# An antibody Fv against a cupin domain, one variant at a time

An asparagine on a loop of the target, a bacterial cupin type-2 domain-containing protein, sat where the two chains of the starting antibody Fv met. All structures and binding effects described here were computed, and none was measured.

Target sequence: MADKTVSYAKEFSKPDERREFKGHGHLDVLSFENGREGVSIGKGVFEPGWKWTNDLKPLAGTESCEAEHTGYCLKGKMVIKMNDGKEFTIKEGEAFYISPGHDAWVVGNEPCELLDFSGFREYAKAKDKKEAA

Starting design: VH: EVQLQESGPSLVKPSQTLSLTCSVTGDSISSDIWSWIRKFPGNKLEYMGYIDYDGDTEYHPSLKSRISITRDTSKNQYYLQLNSVTTEDTATYYCASTVKKVWGAGTTVTVSS VL: DIVLTQSPATLSVTPGDSVSLSCRASQSVDGNLHWYQQKSHESPRLLIKYATTLMSGIPSRFSGSGSGTDFTLSINSVETEDFGMYFCQQVKNDLYTFGGGTKLEIK

Backbone model:
């Protein structure tokens, strides 16, 4: 168990939690204790063909993704389409902020890998999933 | 079920353009990423390139100067054009989907005088 | 390009034997590696996606392991329909590459 007063590192190859996207990727979560509230960093791996409306909307129960995201793109490309119709592409090497009310999908043949510092806490988490599965 | 069928000439002369068609049934061509892959004599596979949802393409660097991949969504087909072929382009050519991970049966093209 | 090296080039076995096929990448591909089977005059068939995930309809005697640069396809108790060519494919980058293949043949 990590001492809250001790500096330390973790690697995503041994995540504290893994959440699956039903065959089009997964989310790994690293949790840290830092003397107050816990801090989490998520790493999403989104396979080619991943689209929020297809892969996560059934779990979320909303018409669009209502999560707020602040993060960084490690690899690949993802289109973000806001509910007002505006689109932009997140690509390798870019930091991003995405407000609530959007759809998203992977572009190209390369998996898209994103770090998320804020919005993945409840992402891809189905509260009644075990009962439904 | 998704099926892919390659068609085109089986013999092409050096310096000519190789043109192949992939016909897709059971799915819309707009719903996947479509690629061309070739297998040389000796079983070496080469990924030639792809065309994505938006019609954007990416090509293997060694082919970039002479390859073109295009599509016709009304015919549910996509195409390979390879210019200035040599005997080194003799191969079995496959079309394939990235998302569905399905391949065609392949068509063998010989480049010879 | 990421180079994939498969070994052995040919593996001669008797049905019922268990075998392992190796694929080594020139740089890390993390878990972004697929395994295909191709029999004569057939389309390649995807067996394993992302190093370890068995595709639907593929017999459970097939399994995949490894990450980074070293990957293994295992066939537990080879059956006669398993003979043919096996290829690994890296899917880390936009432009995929393939290994040179391993021919699995009857002894």
């Amino acid at each position: 168990m990590a001492d809250k007063t001790v500096s330390y590192a973790k690697e995503f190859s041994k995540p504290d939690e893994r959440r699956e996207f039903k065959g089009h990727g997964h989310l790994d979560v690293l949790s840290f204790e830092n003397g107050r509230e816990g801090v989490s960093i998520g790493k999403g791996v989104f396979e080619p063909g991943w689209k929020w409306t297809n892969d996560l909307k059934p779990l979320a129960g909303t018409e669009s993704c209502e999560a707020e995201h602040t993060g960084y793109c490690l690899k690949g490309k993802m289109v973000i389409k806001m509910n007002d119709g505006k689109e932009f592409t997140i690509k390798e090497g870019e930091a991003f902020y995405i407000s609530p009310g959007h759809d998203a999908w992977v572009v190209g043949n390369e998996p898209c890998e994103l770090l998320d510092f804020s919005g993945f806490r409840e992402y891809a988490k189905a509260k009644d999933k075990k009962e439904a599965a | 079920e998704v099926q892919l069928q390659e068609s085109g000439p089986s013999l092409v002369k050096p310096s000519q353009t190789l043109s192949l068609t992939c016909s897709v049934t059971g799915d819309s061509i707009s719903s996947d990423i479509w690629s061309w892959i070739r297998k040389f004599p000796g079983n070496k596979l080469e990924y030639m390139g792809y065309i994505d949802y938006d019609g954007d393409t990416e090509y293997h660097p060694s082919l970039k100067s002479r390859i073109s991949i295009t599509r016709d969504t009304s015919k549910n087909q996509y195409y390979l054009q390879l210019n200035s072929v040599t005997t080194e382009d003799t191969a079995t050519y496959y079309c394939a989907s990235t998302v569905k991970k399905v391949w065609g049966a392949g068509t063998t093209v010989t480049v010879s005088s | 390009d990421i180079v994939l090296t498969q070994s052995p080039a040919t593996l001669s076995v008797t049905p019922g034997d268990s075998v392992s096929l190796s694929c080594r990448a020139s740089q890390s591909v993390d878990g972004n590696l697929h395994w295909y089977q191709q029999k004569s005059h057939e389309s390649p068939r995807l067996l394993i996606k992302y190093a370890t995930t068995l595709m639907s309809g593929i017999p459970s005697r097939f399994s995949g392991s490894g990450s980074g640069t070293d990957f293994t396809l295992s066939i537990n108790s080879v059956e006669t329909e398993d003979f043919g060519m096996y290829f690994c494919q890296q899917v880390k980058n936009d432009l995929y590459t393939f290994g040179g293949g391993t021919k699995l043949e009857i002894k």

Antibody residues carry the prefix VH or VL and are numbered sequentially along each chain, not by an antibody scheme. Residues without a prefix belong to the target.

That asparagine, N109, was hydrogen bonded to VH Y47, VH T98, VL D94 and VL Y96, with VH Y50 resting against it. Around it, the Fv reached P48, G49, G108 and the charged residues E47, K75, E110 and E113. Each variant was compared with the reference, meaning the best design up to that point.

## CDR-L3 and CDR-H2, around N109 and K75

The variant VL D94→H scored below the starting design. The aspartate, in CDR-L3, had hydrogen bonded to the backbone of N109 and E110, although its charge lay close to the acidic side chain of E110. Histidine removed that charge, but the complex could not be placed reliably. Its ring may have been too bulky beside the loop. The starting design remained the reference.

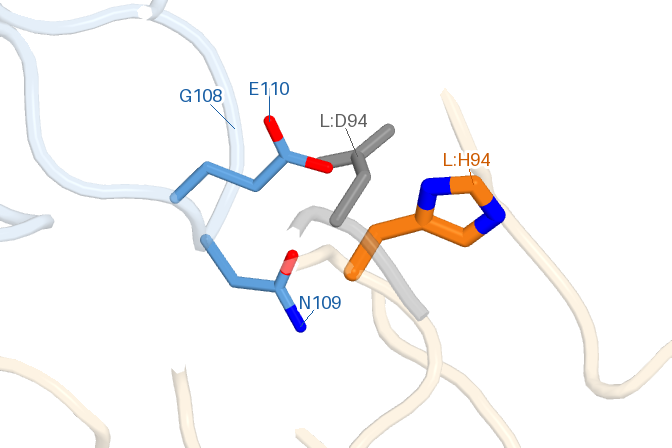
VL D94→H beside G108, N109 and E110, with the old side chain in gray, the new one in orange and target residues in blue. Throughout, dashed lines are the polar contacts of just the one model drawn; the description keeps to bonds found in a majority of the models.

VH Y53→N + VL K92→F was predicted to bind more tightly and became the reference. The CDR-H2 tyrosine had only grazed G49 and V106, and asparagine made no lasting contact. In CDR-L3, phenylalanine kept the lysine's backbone hydrogen bond and packing with K75, while VL Y96 gained a hydrogen bond to N109. A neutral ring plausibly suited K75 better than another positive charge did, but this variant could not separate the two mutations.

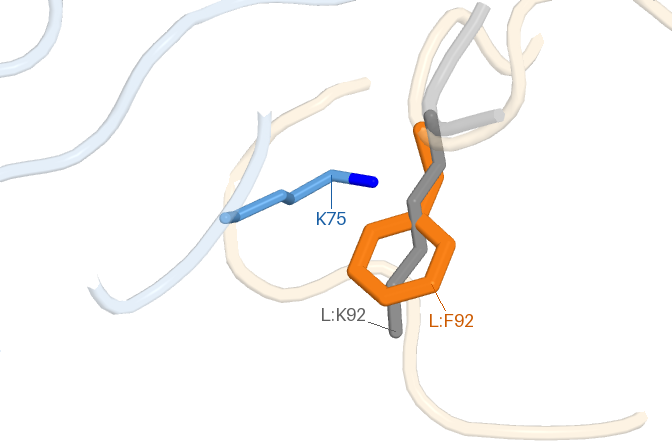
VL K92→F next to K75 of the target.

The calculation disfavored VL F92→L, so phenylalanine stayed. Leucine still lay against K75, but the backbone hydrogen bond was gone, and VL D94 no longer packed against N109. The branched side chain may have seated CDR-L3 less well than the flat ring.

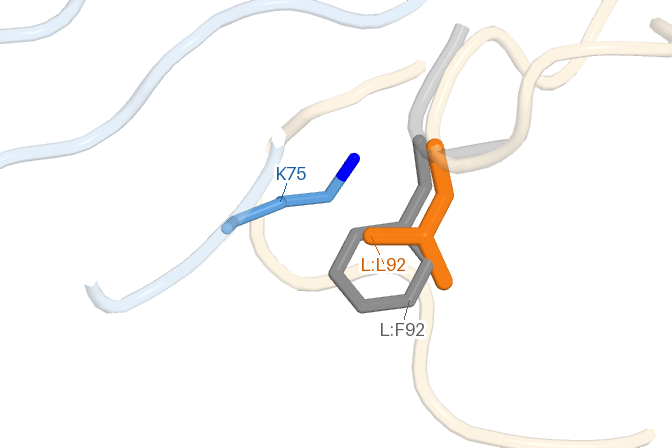
VL F92→L next to K75 of the target.

VH Y50→W scored far below the reference and was dropped. This CDR-H2 tyrosine had packed against N109, and with tryptophan no dependable binding pose emerged. The larger indole probably did not fit among the residues crowded around the asparagine.

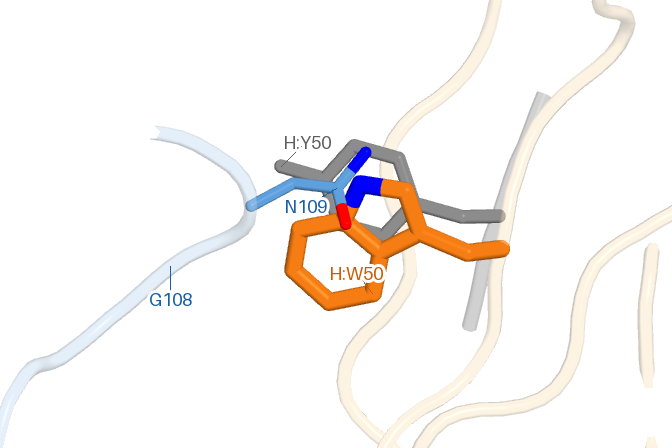
VH Y50→W laid onto the reference pose, near G108 and N109.

## The contacts at P48, E47 and the asparagine loop

VH T98→S + VL K49→A was predicted to bind much more weakly and was not kept. The CDR-H3 threonine had packed against P48 and hydrogen bonded to N109. The framework lysine had formed a salt bridge with E47 and a hydrogen bond to the G23 backbone. The mutations removed a methyl group from one position and a long, charged side chain from the other. The resulting pose was uncertain, and either loss could have been responsible.

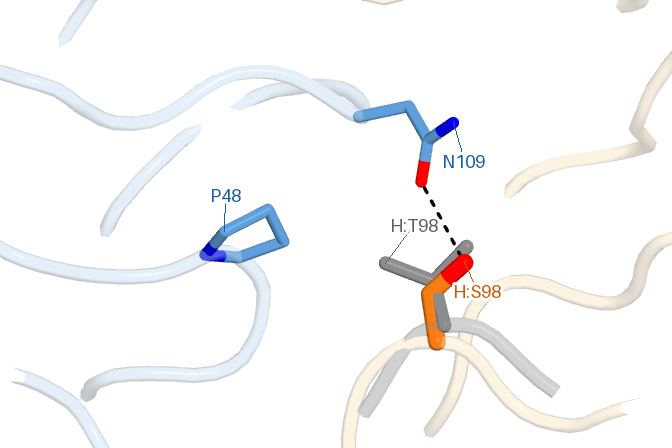
VH T98→S with the target's P48 and N109.

VH I33→E + VL F92→K was strongly disfavored, leaving the reference unchanged. The CDR-H1 isoleucine had rested against N109 and the phenylalanine against K75, but the variant gave no trustworthy pose for comparison. Burying a glutamate in place of a hydrophobic side chain is usually costly, and the lysine would again have neighbored K75. Both may have contributed.

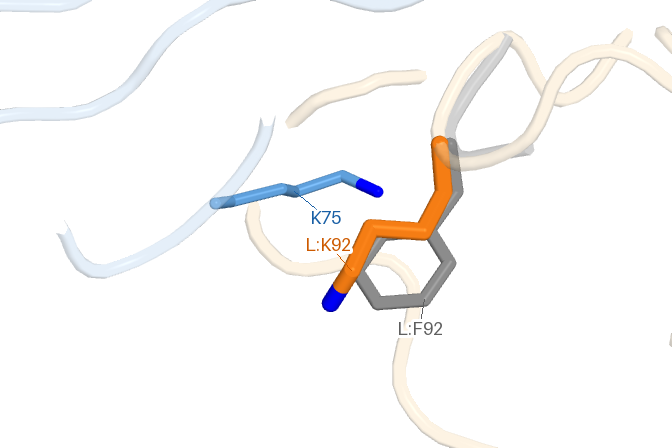
VL F92→K laid onto the reference pose, beside K75.

VL D94→S scored above the reference and was carried forward. Like the aspartate, serine packed against N109 and hydrogen bonded to it through its own backbone, so those contacts did not explain the gain. A likely reason was that serine removed the negative charge seen near E110 in the starting design without adding the bulk of histidine.

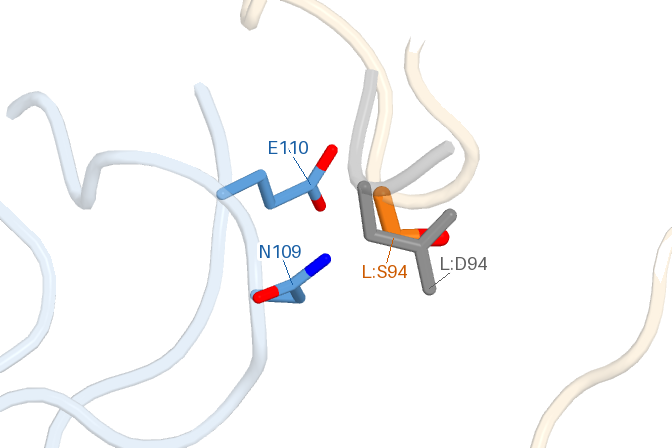
VL D94→S beside the target's N109 and E110.

With VH T98→D, the Fv was predicted to bind far more weakly, and threonine was retained. Aspartate still hydrogen bonded to N109 but lost the packing against P48, and the salt bridge from VL K49 to E47 disappeared. Threonine offers both a hydroxyl for a polar partner and a methyl group for a proline ring. Aspartate apparently filled only the polar role.

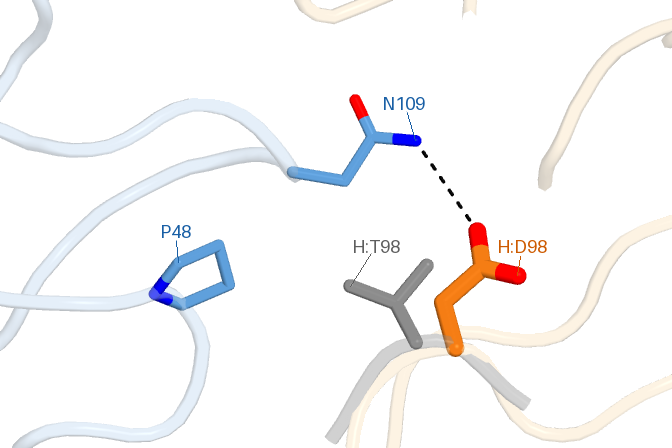
VH T98→D with the target's P48 and N109.

## VL against the strands bearing K75 and E113

VL F92→L, now tried alongside VL S94, scored below the reference and was set aside. This time leucine kept both the packing and the backbone hydrogen bond with K75, while a salt bridge between VH K101 and E47 was lost. The local contacts did not account for the result, but both leucine variants suggested that hydrophobicity alone could not replace the ring.

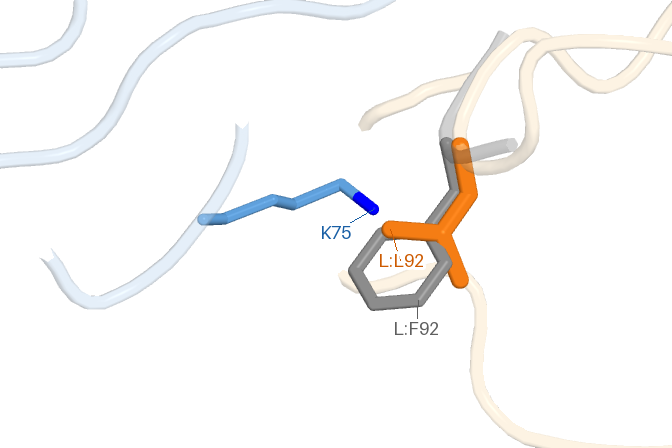
VL F92→L beside the target's K75.

The calculation favored VL N32→Y, which became the new reference. The CDR-L1 asparagine had scarcely reached P111 and E113. Tyrosine lay against V45, K75, P111 and E113 and also hydrogen bonded to E113. Its ring could cover the nonpolar parts of these residues while still presenting a polar tip. That appeared to outweigh the loss of the salt bridges from VH K101 and VL K49 to E47.

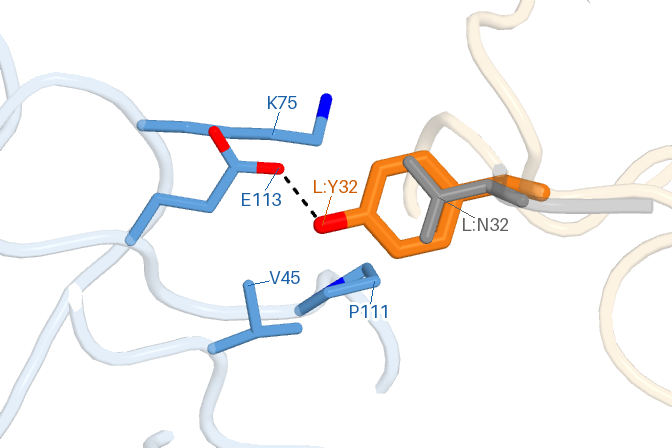
VL N32→Y among the target's V45, K75, P111 and E113.

## CDR-H3 and CDR-L3 at N109

VH T98→S, on its own, scored far below the reference and was discarded. Serine preserved the hydrogen bond to N109 but no longer packed against P48 or N109. VL S94 also lost its hold on N109, and VL F92 its packing against K75. New contacts from VL K49 to G23 and E47, and from VL Y50 to P111, did not compensate. Since only a methyl group had been removed, that group probably helped to seat the wider interface.

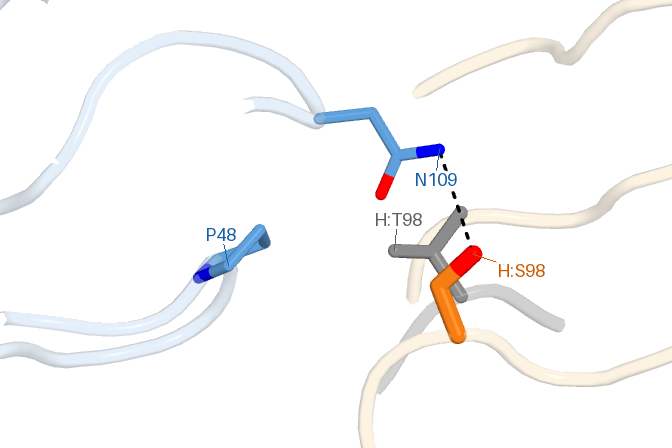
VH T98→S beside P48 and N109 of the target.

VH T98→D + VL S94→D was predicted to bind more weakly, and neither mutation was kept. VH D98 maintained hydrogen bonding and packing with N109 but lost P48. VL D94 bonded to the backbone of N109 and E110 and gave up the serine's packing. The drop was milder than for VH T98→D alone, but the reference had changed in between, so this did not show that one aspartate offset the other.

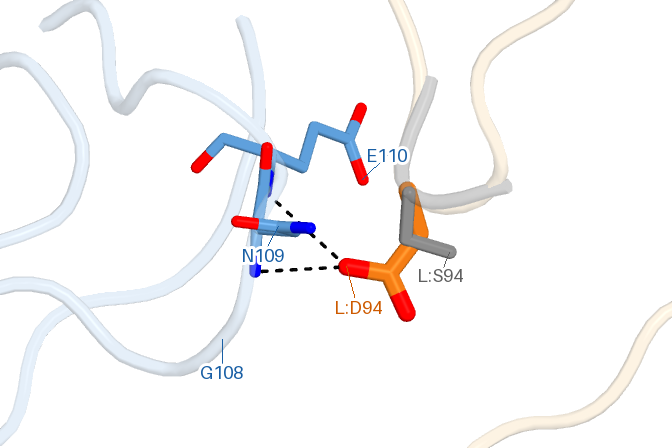
VL S94→D with the target's G108, N109 and E110.

VL S94→R was disfavored by the calculation, so serine stayed. Arginine kept the backbone hydrogen bond to N109 but moved its packing to E110, with which it formed a salt bridge. VL K49 also gained a hydrogen bond to the G23 backbone. Complementary charge was therefore not enough. Taken with histidine and aspartate, the result suggested a position suited to a small, neutral side chain.

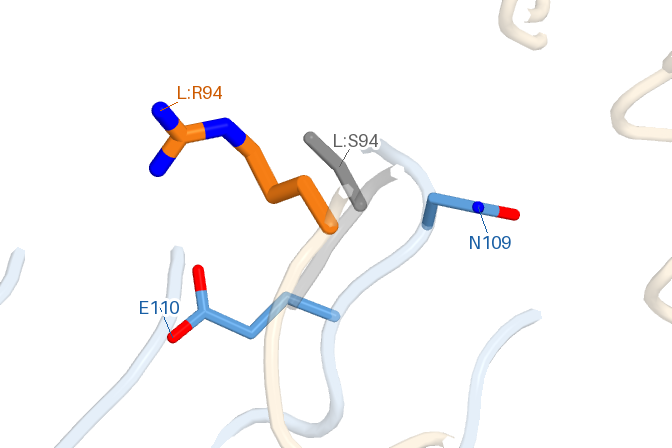
VL S94→R with the target's N109 and E110.

## The flanks of the site, at W105 and P111

VH D54→Q scored about level with the reference and was not adopted. The CDR-H2 aspartate had only brushed W105, whereas glutamine packed against V107. This peripheral contact seemed to add little.

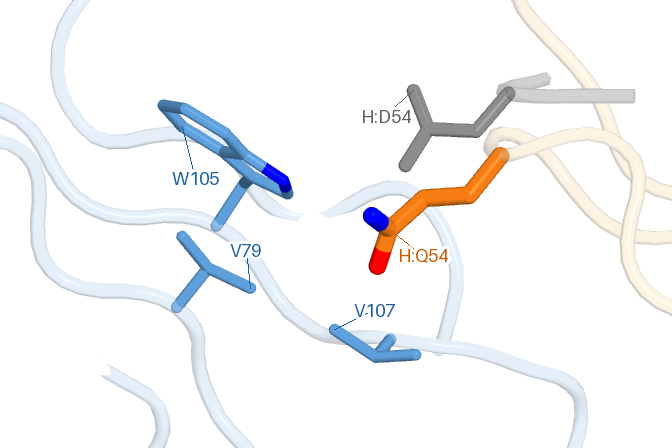
VH D54→Q near the target's V79, W105 and V107.

VL Y32→R was predicted to bind more weakly, and the reference stood. Arginine formed salt bridges with E47 and E113 and still touched P111, but lost the packing against V45, K75 and E113. Elsewhere, CDR-H2 gained contacts with W105, V106 and G108, while VH V99 left H24. Surface salt bridges compete with water, which may explain why they were worth less than the ring's broad coverage.

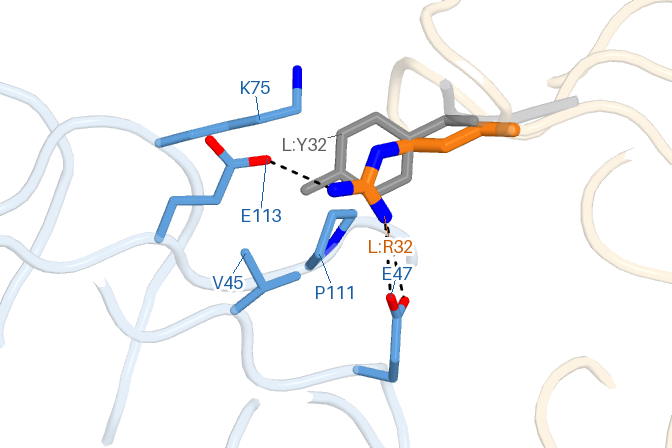
VL Y32→R among the target's V45, E47, K75, P111 and E113.

VL Y32→N + VL F92→K, which restored two starting residues, scored far below the reference and was rejected. Asparagine made only glancing contact with P111, and lysine kept the backbone hydrogen bond to K75 without the packing. New CDR-H2 contacts with V106 and G108 did not make up the difference. The result was consistent with the value of aromatic rings around K75, though it did not apportion the loss between them.

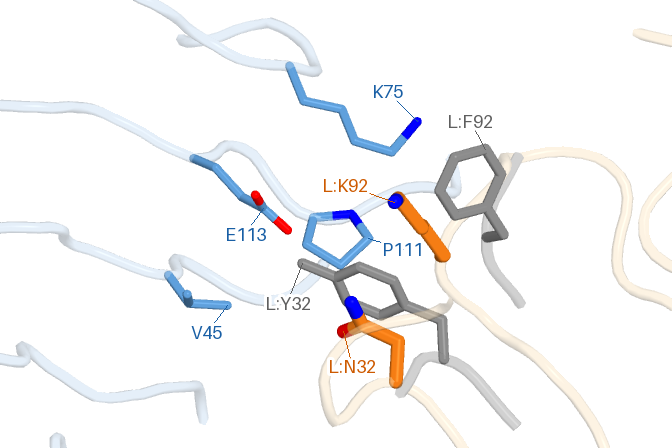
VL Y32→N + VL F92→K with the target's V45, K75, P111 and E113.

## The whole interface

The best design overall carried VH Y53→N + VL N32→Y + VL K92→F + VL D94→S. It scored far above the starting design, and its interface was predicted with confidence.

Final design: VH: EVQLQESGPSLVKPSQTLSLTCSVTGDSISSDIWSWIRKFPGNKLEYMGYIDNDGDTEYHPSLKSRISITRDTSKNQYYLQLNSVTTEDTATYYCASTVKKVWGAGTTVTVSS VL: DIVLTQSPATLSVTPGDSVSLSCRASQSVDGYLHWYQQKSHESPRLLIKYATTLMSGIPSRFSGSGSGTDFTLSINSVETEDFGMYFCQQVFNSLYTFGGGTKLEIK

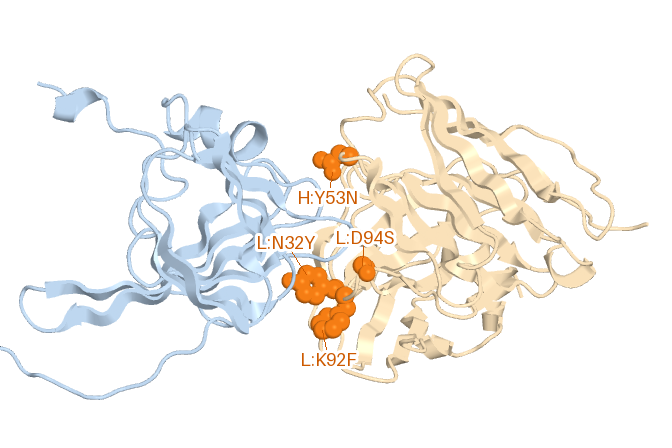
The final complex, with the target in pale blue, the Fv in pale orange and side chains that differ from the start as orange spheres.

The predictions favored a binder that enclosed N109 with VH Y47, VH Y50, VH T98, VL S94 and VL Y96. At VH position 98 they preferred threonine, which both hydrogen bonded to N109 and packed against P48, and at VL position 94 a small, neutral side chain. Around K75 they favored aromatic rings: phenylalanine at VL position 92, and tyrosine at VL position 32, where it also reached V45, P111 and E113.

The calculations argued against serine or aspartate at VH position 98, tryptophan at VH position 50, leucine at VL position 92, and bulky or charged residues at VL position 94. They also disfavored trading close packing for arginine salt bridges, even with the target's glutamates within reach.